Swapping residues in an antibody against a TGS domain

The target is a TGS domain-containing protein from Desulfuromonadia, possibly just one domain of it. The site spans loops, strands and helices, mixing charged side chains with hydrophobic ones.

Target sequence: MQVRVKLVGVFKIDRFRQEMCDYPEGITVMEVARQLGLSEKILGIALINGVHSGFDSILQDGDDLTLMPILEGG

Starting antibody Fv: VH: EVQLQESGAELVRPGTSVKMSCKAAGYTLTELLLGWVKQRPGHGLEWIGDIIPEIGVTNYNEKFKGKATLTADTSSSTAYMQLSSLTSEDSALYYCARLVYTASGRITYWGQGTLVTVSA VL: DIVMTQSPASLSASVGETVTITCRASENIRTALTWYQQKQGKSPQLLVYNANKLFEGVPSRFSGSGSGTQFSLKINSLQPEDFGSYYCQHYYKFPGTFGTGTKLEIK

The predicted pose of the binder on its target:
Amino acid sequence: MQVRVKLVGVFKIDRFRQEMCDYPEGITVMEVARQLGLSEKILGIALINGVHSGFDSILQDGDDLTLMPILEGG
Amino acid sequence: EVQLQESGAELVRPGTSVKMSCKAAGYTLTELLLGWVKQRPGHGLEWIGDIIPEIGVTNYNEKFKGKATLTADTSSSTAYMQLSSLTSEDSALYYCARLVYTASGRITYWGQGTLVTVSA
Amino acid sequence: DIVMTQSPASLSASVGETVTITCRASENIRTALTWYQQKQGKSPQLLVYNANKLFEGVPSRFSGSGSGTQFSLKINSLQPEDFGSYYCQHYYKFPGTFGTGTKLEIK
Repeated sequence: MQVRVKLVGVFKIDRFRQEMCDYPEGITVMEVARQLGLSEKILGIALINGVHSGFDSILQDGDDLTLMPILEGG
Repeated sequence: EVQLQESGAELVRPGTSVKMSCKAAGYTLTELLLGWVKQRPGHGLEWIGDIIPEIGVTNYNEKFKGKATLTADTSSSTAYMQLSSLTSEDSALYYCARLVYTASGRITYWGQGTLVTVSA
Repeated sequence: DIVMTQSPASLSASVGETVTITCRASENIRTALTWYQQKQGKSPQLLVYNANKLFEGVPSRFSGSGSGTQFSLKINSLQPEDFGSYYCQHYYKFPGTFGTGTKLEIK
């Protein structure tokens, strides 16, 4: 299934700003973050289709996912 | 393509510390995501950890917590790994690597390695 | 941690032969698998990422396949420069562990 992934701030480092990514059905926000090498330590906010969502939320085909870091700690 | 230049070979005594470096030619560290790997004959390759130099955030393999410390100095474009309380088990070749996470997978670029020899 | 098991541990082959190296993961890693080549005295070099994607500049005689827990690297028509060690590594979750390695020697 296809998810549009947008990365904010330091998450773009050696990654991308926004890409269409292909994931298995039933994948969670946290699993997507792991596959992009993003640790729980710095994972701050997830938006699914503009709506603030938990990291255990399951993604659907055609979703827009935005991942933002914790702004403190740098 | 970024080239990673690692510091030269080290011959050190048990119980001391060593600090090795990884310099990114042509880039600032604020643009990079770096990992570190240990290689010993008979033990293969082991992932030590990684760092985001821009904000200093690190991840450590549990096997290396308390052994390895990852830091970066963005003003000199240099990342560091310090190994503490050295034993013969720490004698190894240590690599730094650049990690690039693309939409289709992770790409890895390797430095040339730093040889550490711990001798009594 | 996910355990990566490679086979064979060593392999002798002649120039022109086709060889296959396998890598097994202790749990499902989807396609989050990388293959490296390491020639003696050199750092590892990326061959294949995401199980089957050939890195830029790698000859097409190399190919990767598999998903889940079973993966293979195939080298068609071996060339003299292909002898060395081969490692798999997953990047499915932290820490990304390596396979035990396969040494490919000239017969």

The structures and binding effects here all came from computation, and none was measured. Numbering runs sequentially along each chain. Antibody residues are labelled heavy or light, and the rest belong to the target. Each candidate was built on, and compared with, the best design so far, the working design.

The first candidate was heavy Glu54Lys/Arg98Gln. Heavy Glu54 had rested against Ile13, and heavy Arg98 formed a salt bridge with Asp14. The swaps shifted predicted binding sharply for the worse. No reliable pose emerged, but glutamine cannot replace arginine's positive charge, a plausible cost.

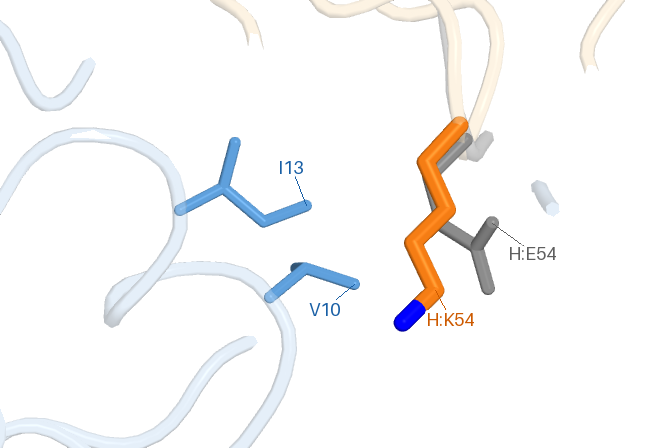
Heavy Glu54Lys near Val10 and Ile13, laid onto the earlier pose, with the old side chain gray, the new orange and target residues blue. Here and below, any dashes link polar atoms that lie close in one sampled model; only those that persist from model to model count as bonds in the text.

Heavy Asn59Leu and light Lys93Gly came next. The asparagine had grazed Ser39 and Lys41, and the lysine Arg34. The computed call was favorable, making this the working design. Heavy Leu59 leaned on Lys41, light Gly93 hydrogen-bonded backbone to backbone with Arg34, and light Tyr92 settled against Glu31 and Arg34. Removing a positive side chain beside an arginine may have eased the approach.

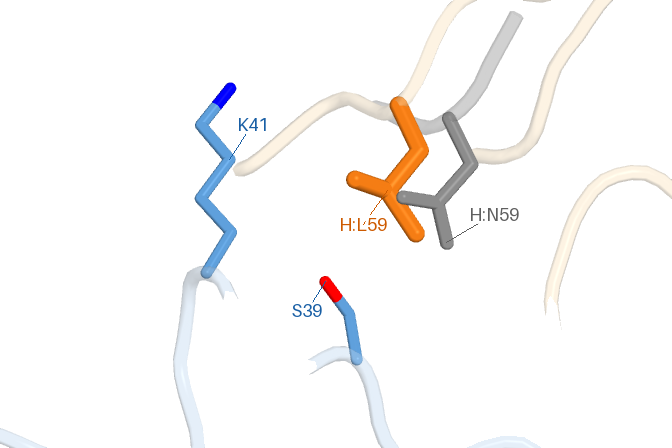
Heavy Asn59Leu beside Ser39 and Lys41.

Heavy Val57Tyr/Leu59Asn/Ala103Ser changed residues that had, respectively, brushed Ile42, pressed on Lys41 and met Glu19. Predicted affinity increased, and all three swaps were carried forward. Heavy Tyr57 lay against Ser39 and Ile42, and both it and the restored heavy Asn59 hydrogen-bonded to Ser39. Heavy Ser103 stayed against Glu19. Tyrosine's ring and hydroxyl seem suited to this partly polar patch, though the credit cannot be divided.

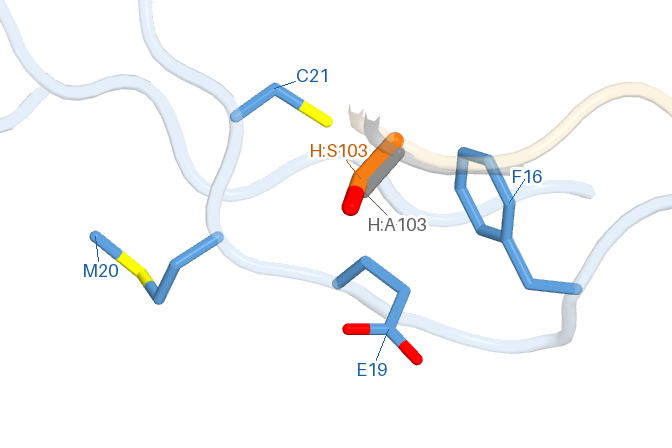
Heavy Ala103Ser with Phe16, Glu19, Met20 and Cys21.

Heavy Ser103Ala and light Gly93Lys restored two starting residues, replacing a serine against Glu19 and the glycine bonded to Arg34. Modelled binding shifted strongly in the unfavorable direction. Alanine still met Glu19, but the backbone bond vanished, light Tyr92 left Arg34 and heavy Asn59 lost Ser39. The returning lysine was the likelier culprit.

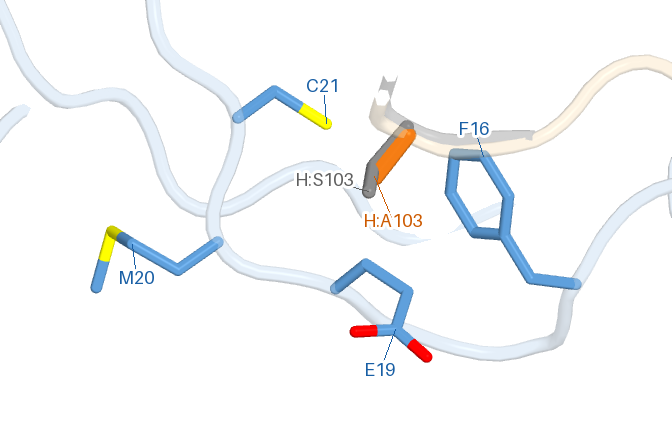
Heavy Ser103Ala with Phe16, Glu19, Met20 and Cys21.

Heavy Leu32His was combined with light Tyr91Ser/Gly93Asn. The leucine had skimmed Ile13 and Asp14, the tyrosine had skimmed Arg34 and Gln35, and the glycine held its backbone bond. The predicted effect was very unfavorable. The complex could not be placed with confidence, so no contacts explained why.

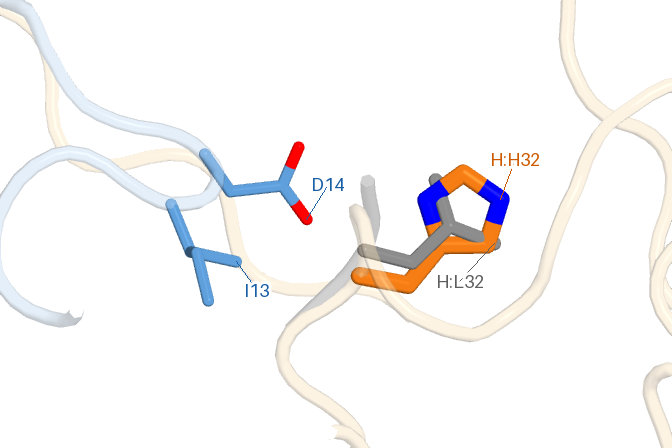
Heavy Leu32His near Ile13 and Asp14.

Heavy Leu32Pro/Ile52Thr/Glu54Pro altered three neighbors of Ile13, of which only the glutamate touched it firmly. Expected affinity fell steeply. The prolines made only glancing contacts, the threonine had no steady partner, and light Gly93 lost its bond to Arg34. Proline restricts the backbone and may have distorted the loops.

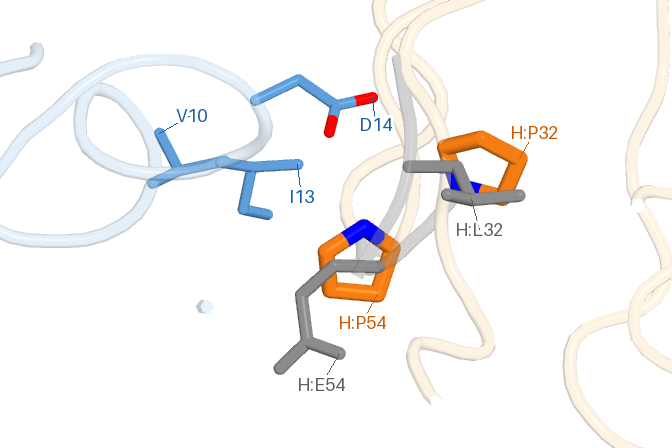
Heavy Glu54Pro and Leu32Pro with Val10, Ile13 and Asp14.

Heavy Glu31Phe/Leu32Tyr, with light Gly93Glu, replaced two residues at the fringe of Ile13 and Asp14, plus the glycine bonded to Arg34. Predicted binding became much weaker. There was no dependable pose, so crowding by the larger side chains was only a guess.

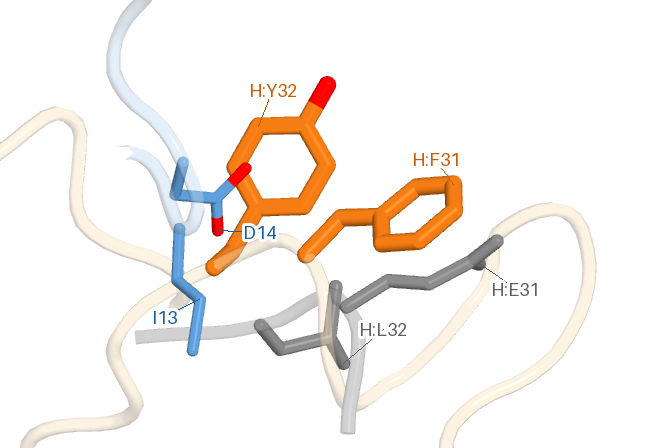
Heavy Leu32Tyr and Glu31Phe near Ile13 and Asp14, laid onto the earlier pose.

Light Tyr91Phe/Tyr92Asp changed adjacent tyrosines. The first had only brushed Arg34 and Gln35, while the second lay against both and against Glu31, to which it also hydrogen-bonded. The computed verdict was strongly unfavorable. Light Phe91 grazed Gln35, and light Asp92 made just a backbone hydrogen bond to Arg34. Trading a broad ring for a negative charge near Glu31 probably hurt.

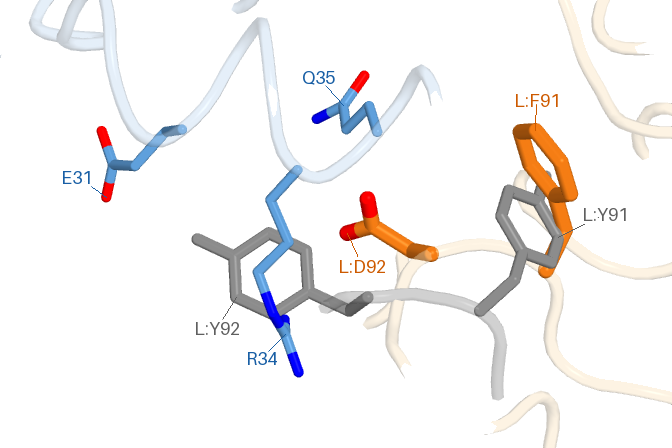
Light Tyr92Asp and Tyr91Phe with Glu31, Arg34 and Gln35.

In heavy Leu33Pro/Ile52Met/Tyr57Glu, the old leucine had hydrogen-bonded to Asp14 through its backbone, the isoleucine had skimmed Ile13 and Ile42, and the tyrosine had covered Ser39 and Ile42. Modelled affinity dropped a long way. Heavy Glu57 still reached both and gained a salt bridge with Lys41, while heavy Met52 made faint contacts. But proline has no backbone NH to donate, and the bond to Asp14 disappeared, which may have outweighed the new charge pair.

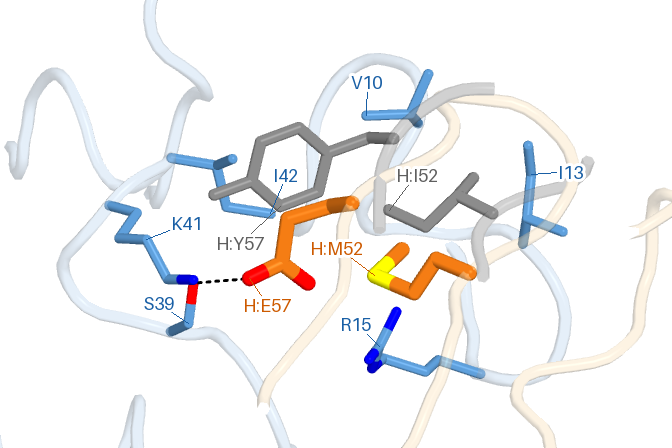
Heavy Tyr57Glu and Ile52Met with Val10, Ile13, Arg15, Ser39, Lys41 and Ile42.

Heavy Ile52Thr was then paired with light Gly96Pro. The isoleucine had lightly touched Ile13 and Ile42, and the glycine had no steady target contact. Predicted binding shifted favorably, and both swaps joined the working design. Neither new residue made a firm contact. Elsewhere, light Arg30 bonded to the Gly26 backbone and light Ala32 met Gln35, while light Gly93 and Tyr92 let go of Arg34. Proline may have stiffened its loop usefully, but the contacts did not settle the cause.

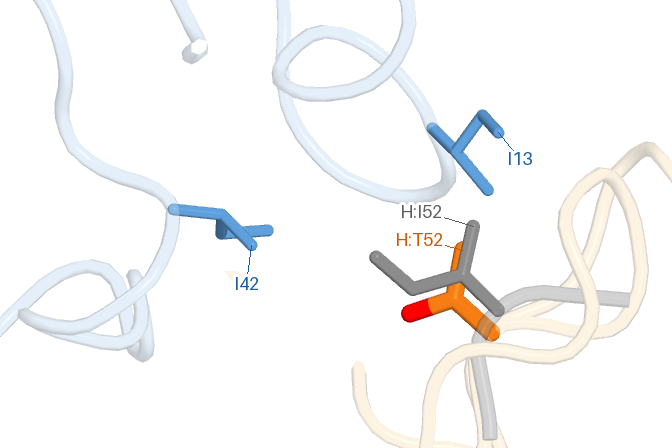
Heavy Ile52Thr near Ile13 and Ile42.

Heavy Thr102Ile/Ser103Asn came with light Arg30Phe. The threonine had grazed Phe16 and Leu36, and the serine sat against Glu19 and Cys21. The arginine touched Pro24, bonded to Gly26 and formed a salt bridge with Glu31. The prediction was decidedly unfavorable. Heavy Asn103 gained a bond to the Met20 backbone, and light Phe30 lay across Pro24, Ile27 and Glu31. However, the arginine's polar links were gone, as was light Tyr92's bond to Glu31, suggesting that nonpolar contact was a poor substitute.

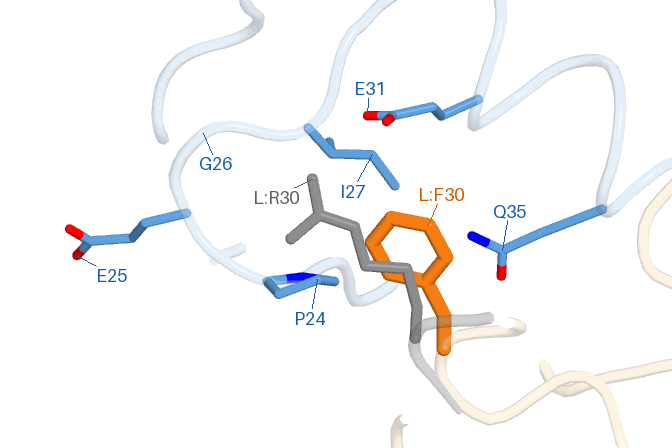
Light Arg30Phe with Pro24, Glu25, Gly26, Ile27, Glu31 and Gln35.

Heavy Ser103Tyr and light Tyr92Lys replaced the serine against Glu19 and Cys21 and the ring against Glu31 and Gln35. Computed affinity decreased greatly. The pose was too uncertain to show whether added bulk at one position or the missing ring at the other mattered more.

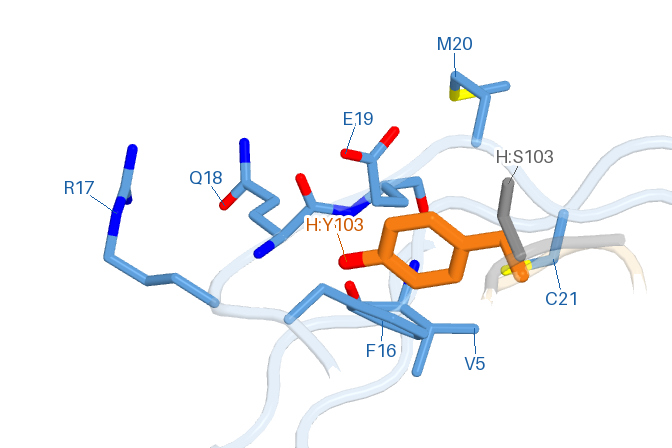
Heavy Ser103Tyr near Phe16, Glu19, Met20 and Cys21, laid onto the earlier pose.

Heavy Ile55Tyr/Ser103Gly changed the same serine and an isoleucine resting on Val10. Modelled binding shifted unfavorably. The tyrosine spread across Gly9, Val10 and Ile13, while the glycine made a backbone hydrogen bond to Glu19 but lost Cys21. Giving up the serine's snug fit may have cost more than the wider contact returned.

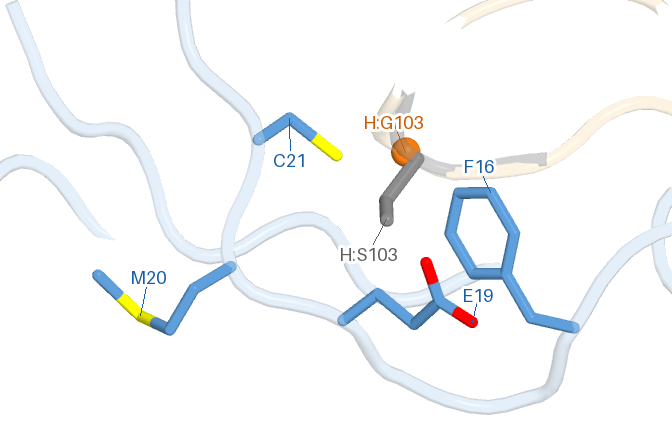
Heavy Ser103Gly with Phe16, Glu19, Met20 and Cys21.

Heavy Arg98Asp/Tyr101Ser replaced Asp14's salt-bridge partner and a tyrosine that bonded backbone to backbone with Asp14 while lying against Arg15, Gln35, Leu36 and Gly37. The predicted call was heavily unfavorable. No trustworthy pose resulted, but aspartate would be expected to repel Asp14, and serine could hardly fill the ring's space.

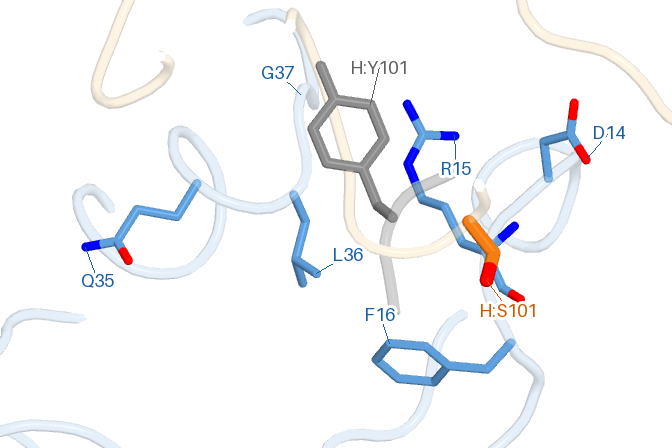
Heavy Tyr101Ser with Asp14, Arg15, Phe16, Gln35, Leu36 and Gly37, laid onto the earlier pose.

Heavy Leu32Glu/Tyr101Phe changed that tyrosine again, along with the leucine bordering Ile13 and Asp14. Expected affinity fell sharply. The pose was again uncertain. Either an acid beside Asp14 or the missing hydroxyl could have been responsible.

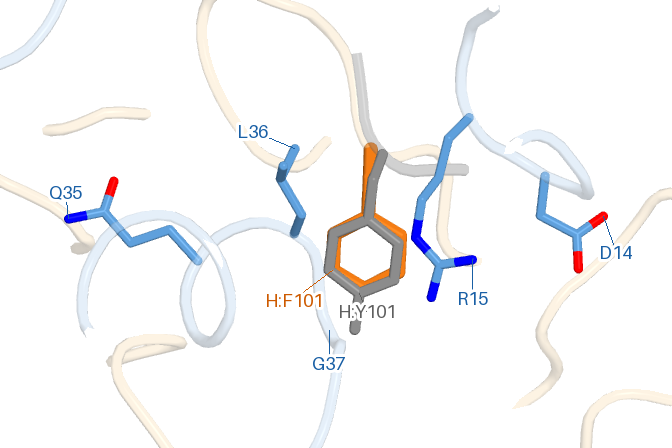
Heavy Tyr101Phe with Asp14, Arg15, Gln35, Leu36 and Gly37.

Heavy Leu32Phe and light Tyr92Gly replaced the same leucine and the tyrosine holding Glu31 and Gln35. Computed binding weakened greatly. Phenylalanine touched no more than leucine had, glycine merely grazed Arg34, and heavy Leu33 lost its bond to Asp14. Both the absent tyrosine and the disturbance around Asp14 may have contributed.

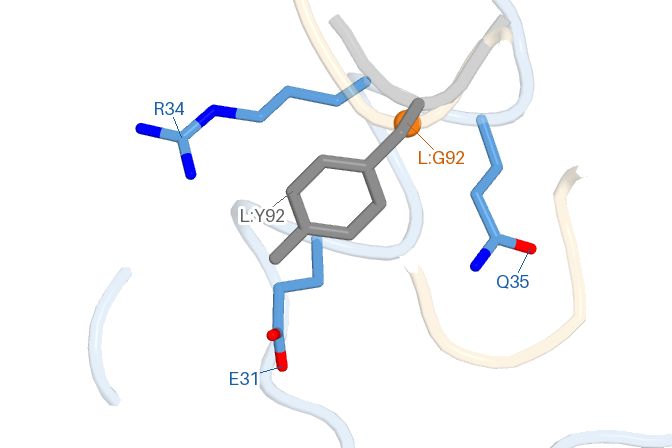
Light Tyr92Gly with Glu31, Arg34 and Gln35.

Heavy Leu32Ile/Leu99Met changed two leucines that only brushed Asp14. The predicted effect was about neutral, and the working design stayed unchanged. Heavy Ile32 moved against Asp14, heavy Met99 remained peripheral, and heavy Leu33 gained contact with Ile13 and Asp14. These similar side chains seemed tolerated, but the extra contact brought no clear benefit.

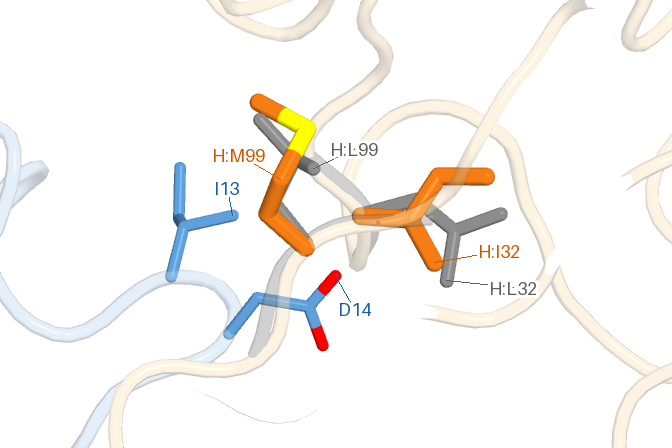
Heavy Leu32Ile and Leu99Met near Ile13 and Asp14.

The best design overall was the tenth candidate, carrying heavy Ile52Thr/Val57Tyr/Ala103Ser and light Lys93Gly/Gly96Pro. It was predicted to bind far better than the start, with a confidently modelled interface.

Final sequence: VH: EVQLQESGAELVRPGTSVKMSCKAAGYTLTELLLGWVKQRPGHGLEWIGDITPEIGYTNYNEKFKGKATLTADTSSSTAYMQLSSLTSEDSALYYCARLVYTSSGRITYWGQGTLVTVSA VL: DIVMTQSPASLSASVGETVTITCRASENIRTALTWYQQKQGKSPQLLVYNANKLFEGVPSRFSGSGSGTQFSLKINSLQPEDFGSYYCQHYYGFPPTFGTGTKLEIK

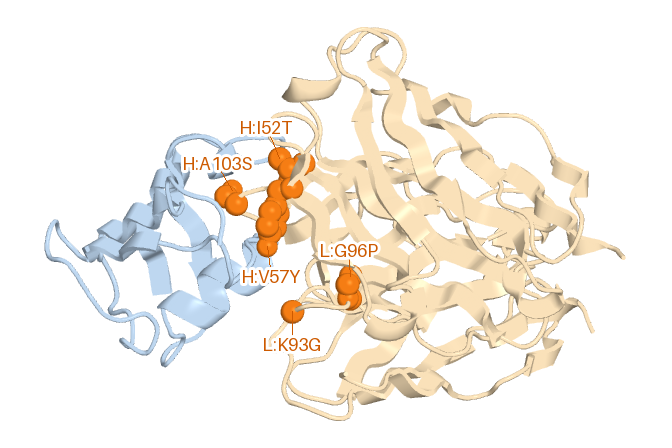
The final complex, with the target pale blue, the antibody pale orange and side chains that differ from the start as orange spheres.

The predictions favor a binder centered on Asp14, with positive heavy Arg98 pairing with it, heavy Val100 alongside, and backbone bonds from heavy Leu33 and Tyr101, whose ring covers Arg15 and Gln35 through Gly37. Around Glu31, they favor light Arg30 for charge and light Tyr92 for its ring and hydroxyl, with small light Ala32 against Gln35. At the edges, they favor heavy Tyr57 over Ser39 and Ile42, heavy Glu54 and Ile55 against Ile13 and Val10, and a small polar heavy Ser103 at Glu19 and Cys21. Glycine at light 93 and proline at light 96 belonged to improved candidates, despite making no firm final contact.

Because swaps always came in groups, the warnings are inferences. The predictions discourage acids beside Asp14, prolines at heavy 32, 33 and 54, aromatic rings at heavy 32, larger residues at light 93, and trading away the key arginines or tyrosines merely to gain a contact.